# Fitting a nanobody to the helices of ZapA

How can a binder cover exposed leucines and isoleucines while satisfying the glutamates and arginines around them? That is the problem posed by this largely helical site on the cell division protein ZapA from a Gemmatimonadota bacterium.

The target: MSESSGGSRKAIQVRIAGETYTLRTDADEEYARRCAALVDERMREIGGETGLDAKKTAILAALALSDELFRQEARTRARATVLAGRIENALTE

The starting nanobody: QVQLVESGGGLVQAGDSLRLACAASGITEDISTMGWFRQAPGKEREYIARILWDISIAYYADSVKGRYTISRDNAKNTAYLQMNSLKPEDTANYYCAAYVRRTSPGDYRSRRYWGQGTQVTVSS

In silico complex, binder last:
Amino acid sequence: MSESSGGSRKAIQVRIAGETYTLRTDADEEYARRCAALVDERMREIGGETGLDAKKTAILAALALSDELFRQEARTRARATVLAGRIENALTE
Amino acid sequence: QVQLVESGGGLVQAGDSLRLACAASGITEDISTMGWFRQAPGKEREYIARILWDISIAYYADSVKGRYTISRDNAKNTAYLQMNSLKPEDTANYYCAAYVRRTSPGDYRSRRYWGQGTQVTVSS
């Protein structure tokens, strides 16, 4: 048994790209599974039916997710700017 | 609805080059990857090349590495496959595939679409 048992960590088993991993986390289980599912989705999309090395597939998936993050940040910033403009216009009556 | 249309196939001689294009239409969300597969008569479909769309990172099957180059024109939603030093064993029907991912927060799943294929025949 682990020597440090003071936290409320749980062991969660997930499948990523056909392999099973045990995640030990004190995060919400549904959220942890959602993160794993996204990684699995990208790795299977990139490496499926290709015979591509698992390490290379994981790196490409991380790059794809990084790009998705930055694009989503840009979309959020753009929407905030539009909302601010609408609020300003509404206040000038 | 998403549609993929391949073009540029034909009959060429061994050693020749050929450029395939795959134009995607009906795209209302983000393209995640586009790529090429091929199927020779009596054989299973084989992966050839794929590109991570937004960051333009390409990767290839060993069987075509060094001879094929995949690229994309983001503005036209079009992927290209440049095939150099063609060999008779490259003879196949070439299919474009695209993964289109959802852009809604909380829904990051992708859906795969296939084109109808374009024939490439390489004679000796």

The structures and binding effects here, however believable, are computed rather than measured. Each step makes substitutions in the parent, the best nanobody so far. Numbering is sequential along each chain, and CDR1 to CDR3 are the nanobody's binding loops.

## Step 1

What follows from R to L at position 50, Y to P at 59 and G to R at 106? The first two, in CDR2, hydrogen-bond to the target backbone around I46, while the CDR3 glycine grazes target R34.

The variant ranks lower. Binder L50 and P59 keep nonpolar contact but lose those hydrogen bonds, a likely cost.

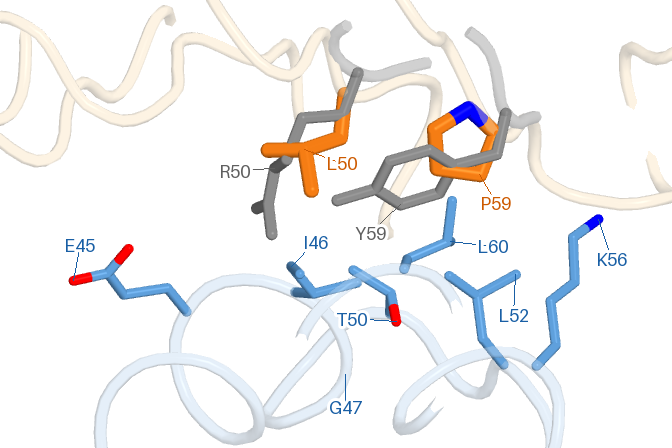
R to L at 50 and Y to P at 59 near target I46, with old side chains gray, new ones orange and target residues blue. Only one of the repeated predictions is pictured each time, with dashes for its possible hydrogen bonds; the discussion ignores those that don't recur across predictions.

## Step 2

Binder R50 holds target backbone, D54 and R112 pair with target R71 and E49, and T103 skims the surface. What about R to P at position 50, D to E at 54, T to I at 103 and R to Y at 112?

This scores far below the parent, with no reliable pose. Proline's inability to donate hydrogen bonds may contribute.

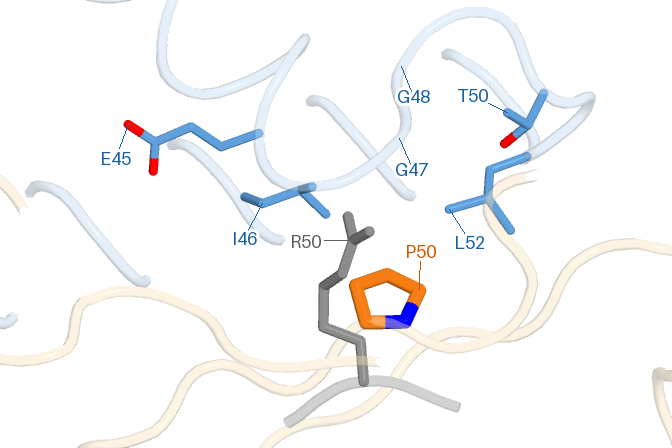
R to P at 50 near target E45 and I46.

## Step 3

How does CDR3 take Y to K at position 99, Y to W at 108 and R to N at 112? The originals contact target E45, R42 and E49, respectively.

The set is predicted to be very harmful. Its placement is too uncertain to identify a cause.

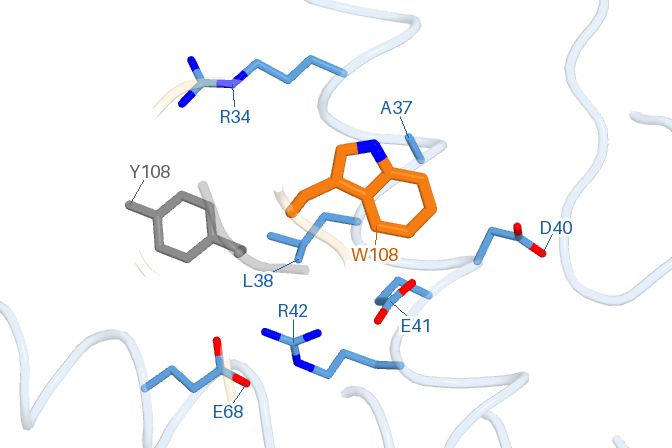
Y to W at 108 near target R42, overlaid on the parent's pose.

## Step 4

What of Y to F at positions 99 and 108, with G to L at 106? These CDR3 residues lie by target E45, R42 and R34.

The design ranks far lower and docks ambiguously. A lost hydroxyl at 99 or lost glycine flexibility could be responsible.

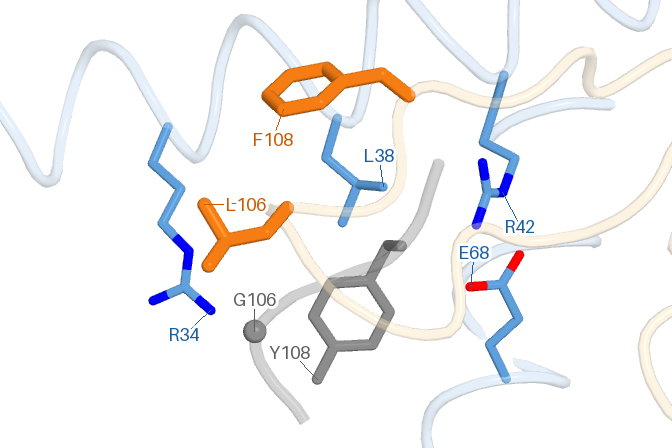
Y to F at 108 and G to L at 106 near target R34 and L38, overlaid on the parent's pose.

## Step 5

Suppose we combine R to L at position 50, R to A at 101, P to I at 105 and R to I at 109? Binder R50 grips target backbone and R101 pairs with target E68; the others are peripheral.

This is predicted to destabilize the complex greatly. No dependable pose emerges, perhaps because the target's glutamates lose nearby positive charge.

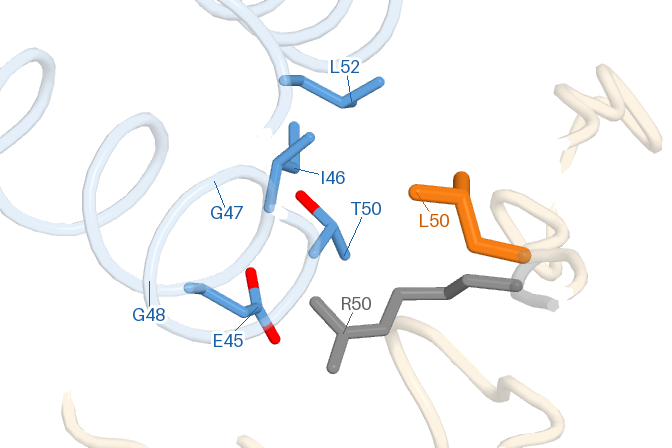
R to L at 50 near target E45 and I46.

## Step 6

What comes of I to Y at position 57, Y to L at 59, Y to D at 108 and S to Y at 110? The first brushes target L60; the others hydrogen-bond along the target's E41 to I46 stretch.

The variant scores below the parent. Its geometry is unresolved, though tyrosine may crowd the space serine occupies.

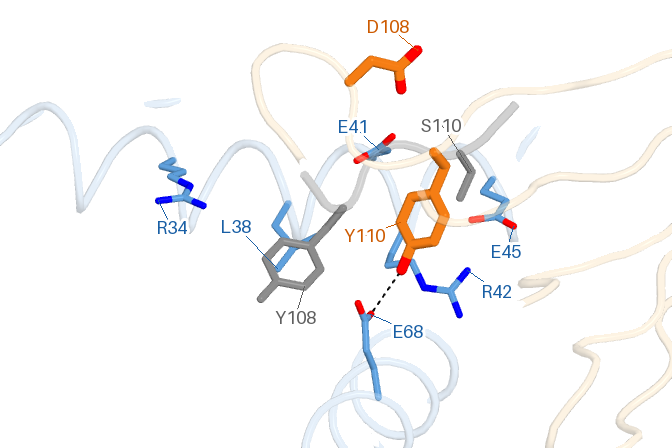
S to Y at 110 and Y to D at 108 near target E41 and R42.

## Step 7

Binder L52 rests on target I46 and L60, and binder R101 pairs with target E68. What happens with L to M at position 52 and R to D at 101?

The pair is predicted to be harmful. Methionine meets target L60 and A64, aspartate pairs with target R71 and R75, and hydrogen bonds to target E45 and I46 disappear. The charge reversal may shift the binder.

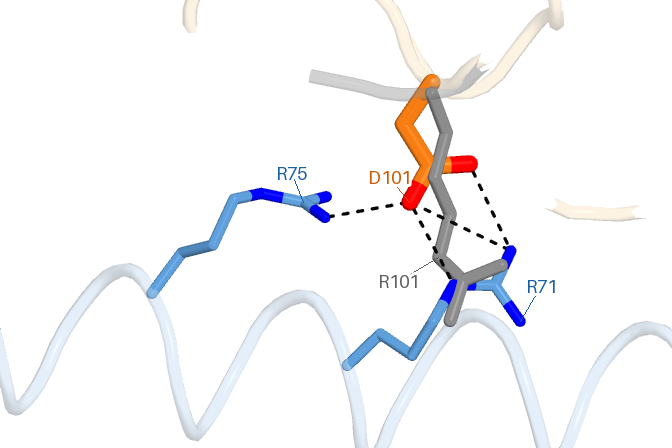
R to D at 101 near target R71 and R75, with the parent overlaid on the new pose.

## Step 8

How about T to R at position 33, L to R at 52, Y to V at 59 and R to P at 101? The first grazes target E45, the middle two cover target I46 and L60, and the last pairs with target E68.

It ranks far lower, without a trustworthy pose. Burying arginine in a nonpolar patch is one plausible penalty.

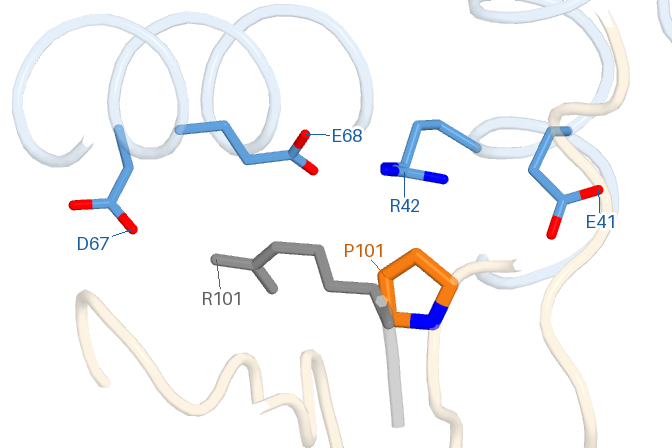
R to P at 101 near target E68, overlaid on the parent's pose.

## Step 9

What if D to I at position 30 accompanies L to M at 52? The CDR1 aspartate forms a salt bridge with target R75; the leucine covers target I46 and L60.

This scores above the parent and replaces it. Binder I30 makes no lasting contact, M52 adds target A64, and binder T33 engages target E45 and I46. Closer central packing may outweigh the lost bridge, though neither substitution is isolated.

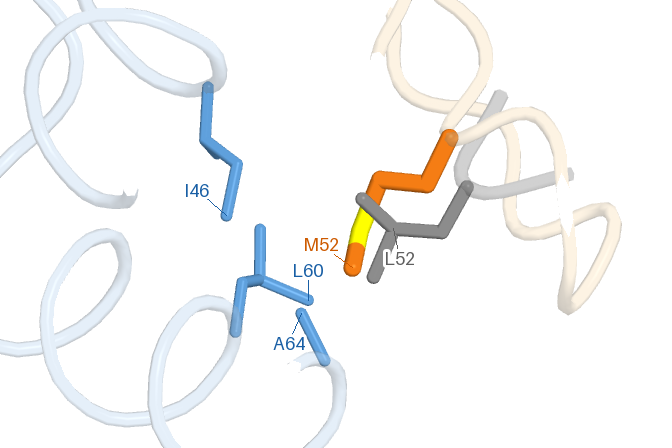
L to M at 52 near target I46, L60 and A64.

## Step 10

Where do R to P at position 102, S to T at 104 and Y to F at 108 lead? Of these CDR3 residues, only the tyrosine reaches the target, faintly, at E41.

The result ranks far lower. Phenylalanine settles against target A37, L38 and E41, but CDR1 loses contacts with target E45 and I46. Proline may reshape CDR3 and tilt the binder.

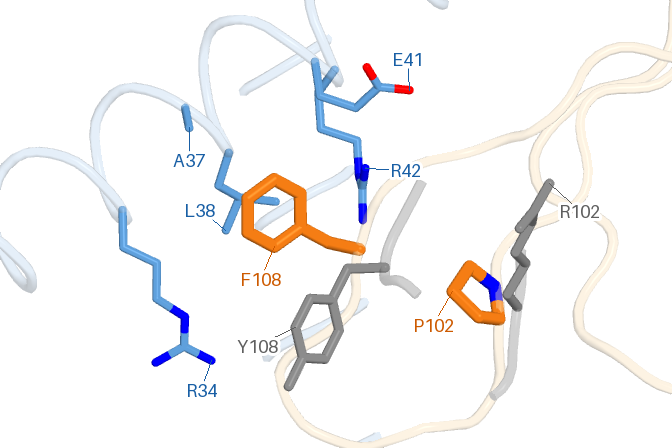
Y to F at 108 and R to P at 102, with target A37 and L38 and the parent overlaid on the new pose.

## Step 11

What about M to L at position 52, D to S at 54, S to I at 104 and R to L at 112? Methionine covers the nonpolar patch, aspartate sits by target D67 and R71, serine is free, and arginine pairs with target E49.

The set is predicted to be harmless, ranking about level, so the parent stays. Binder L52 keeps methionine's contacts, and S54 hydrogen-bonds to target D67. Relieved repulsion may offset the lost salt bridge.

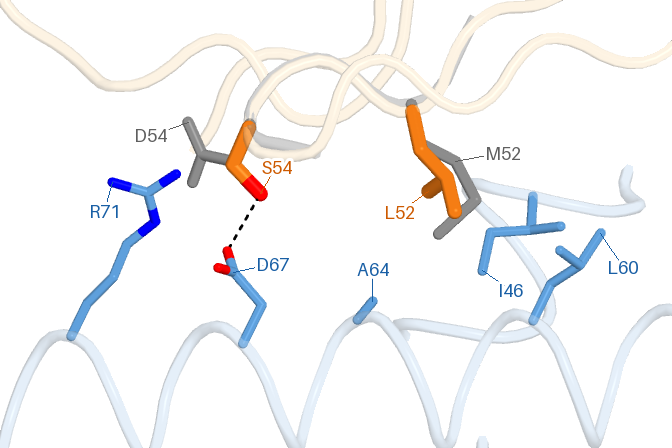
M to L at 52 and D to S at 54 near target L60 and D67.

## Step 12

What results from R to S at position 50, Y to R at 99, Y to H at 108 and R to N at 109? The originals line the target from E41 to E49, with binder R50 bonding to its backbone.

The design scores far below the parent. Binder S50 loses contact and CDR1's hydrogen bonds to target E45 vanish, suggesting that the long arginine supports a wider network.

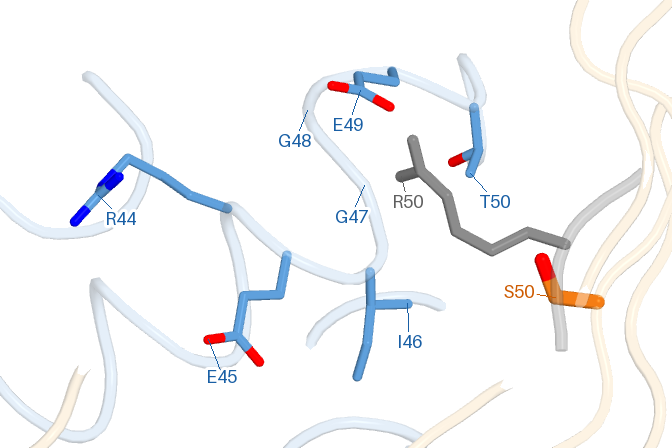
R to S at 50 near target E45, I46 and E49.

## Step 13

And S to N at position 32, R to Y at 50, D to L at 54 and Y to R at 99? The aspartate touches target R71; the others converge on target E45.

Together they are predicted to destabilize the complex severely. With no credible pose, disruption around target E45 remains a guess.

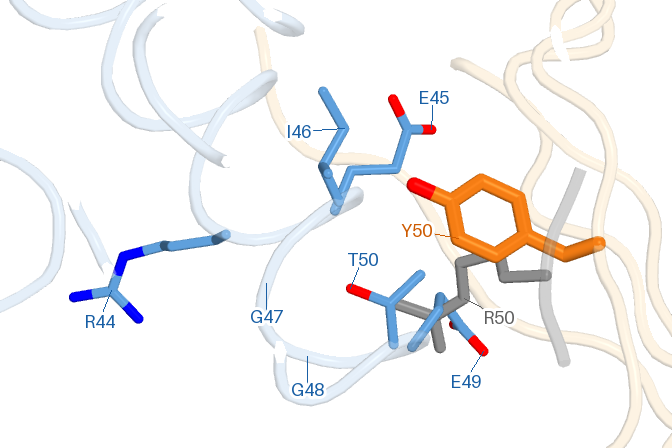
R to Y at 50 near target E45 and E49.

## Step 14

Binder E29 is free, I55 lies against target L63 and D67, and Y108 brushes target E41. How do E to G at position 29, I to L at 55 and Y to F at 108 fare?

They are predicted to be helpful and are carried forward. Leucine keeps the same partners, while phenylalanine covers target A37, L38 and E41 and hydrogen-bonds through backbone to target R42. That packing may help, but the same ring appears in steps 4 and 10, so its companions seem to matter.

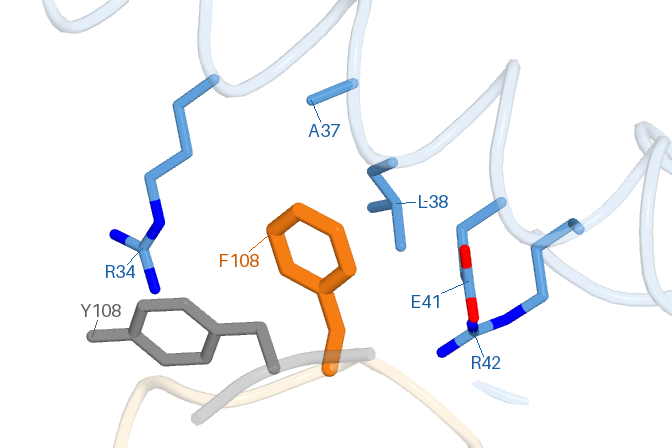
Y to F at 108 near target A37, L38 and E41, with the parent overlaid on the new pose.

## Step 15

What of I to S at position 30 and L to P at 55? Only the leucine has steady partners, target L63 and D67.

The variant ranks far lower and cannot be placed reliably. Proline plausibly distorts CDR2.

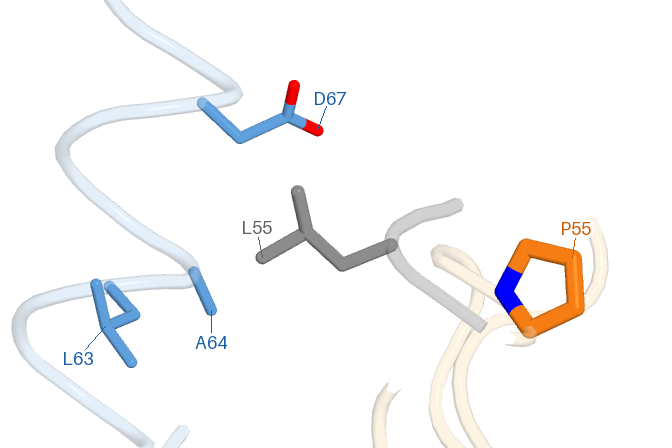
L to P at 55 near target L63 and D67, overlaid on the parent's pose.

## Step 16

Binder R101 now bridges target E45 and E68, and G106 makes a backbone hydrogen bond with target R34. What do R to F at position 101 and G to R at 106 do?

They are predicted to be very harmful. The pose is uncertain, but phenylalanine cannot form salt bridges, a probable cost.

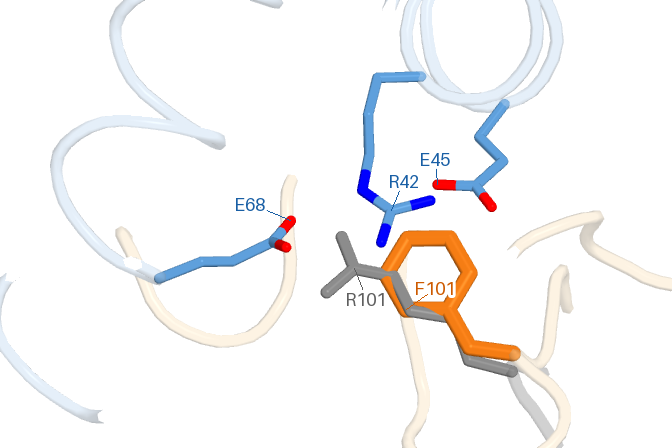
R to F at 101 near target E45 and E68, overlaid on the parent's pose.

## Step 17

Suppose we make S to R at position 32, D to K at 54, R to L at 101 and R to G at 112? The aspartate meets target R71; the rest engage target glutamates.

This scores far below the parent, with no clear docking. Poorer charge matching is a reasonable suspicion.

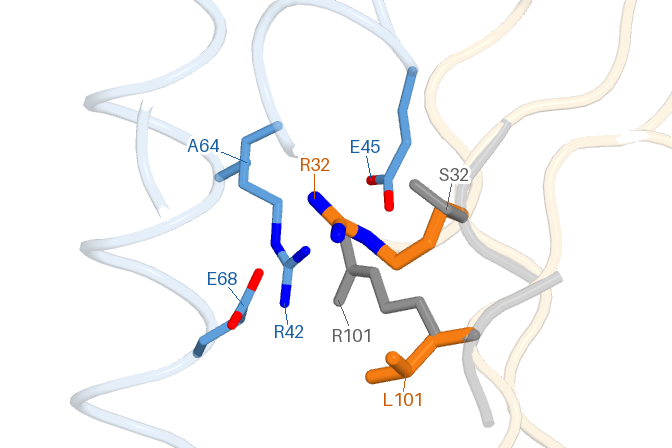
R to L at 101 and S to R at 32 near target E45 and E68, overlaid on the parent's pose.

## Step 18

What happens in CDR3 with T to N at position 103, S to T at 104, R to E at 111 and R to H at 112? Only the last has a steady partner, pairing with target E49.

The design ranks higher and becomes the parent. Histidine still lies against target E49, with a hydrogen bond replacing the salt bridge. The others remain free, so the contacts do not explain the gain.

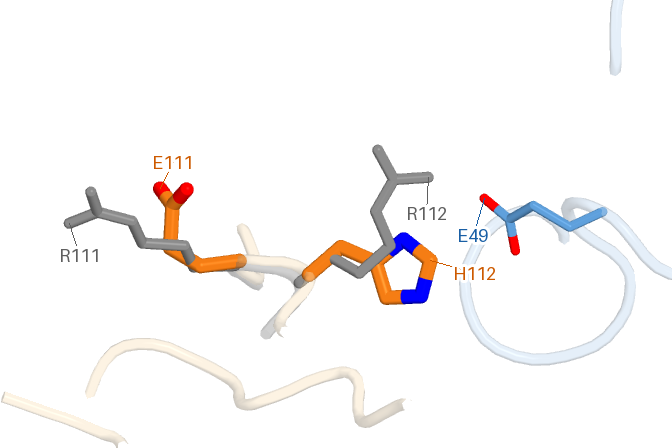
R to H at 112 and R to E at 111, with target E49.

## What this target wants

The best design combines steps 9, 14 and 18 and ranks far higher than the start, with a confidently predicted interface.

Its sequence: QVQLVESGGGLVQAGDSLRLACAASGITGIISTMGWFRQAPGKEREYIARIMWDLSIAYYADSVKGRYTISRDNAKNTAYLQMNSLKPEDTANYYCAAYVRRNTPGDFRSEHYWGQGTQVTVSS

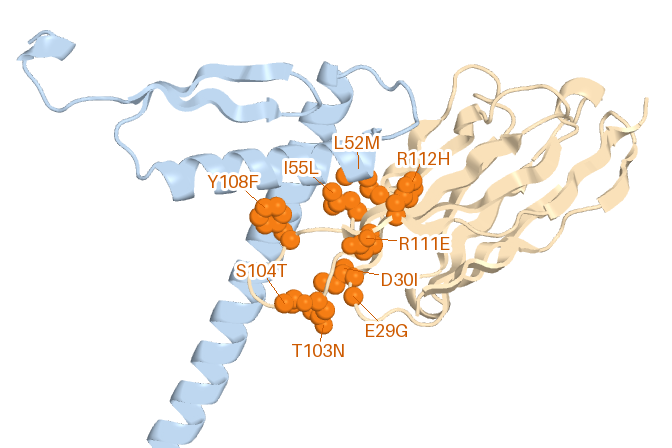
The final complex, with the target pale blue, the binder pale orange and substituted side chains as orange spheres.

The predictions favor a polar network around the target's glutamates. Binder R50 holds the backbone where the target helix ends, and binder R101 bridges target E45 and E68. Every variant replacing either ranks lower, although always alongside other substitutions. Small hydroxyl residues at binder positions 32, 33 and 110, tyrosine at 99 and a hydrogen-bond donor at 112 complete the network.

They also favor nonpolar cover: methionine or leucine at 52 and tyrosine at 59 over target I46 and L60, an aliphatic residue at 55 against target L63, and, in suitable company, phenylalanine at 108 over target A37 and L38. They argue against new prolines in the binding loops, bulk at 106, charge in the nonpolar patch and removal of the central arginines.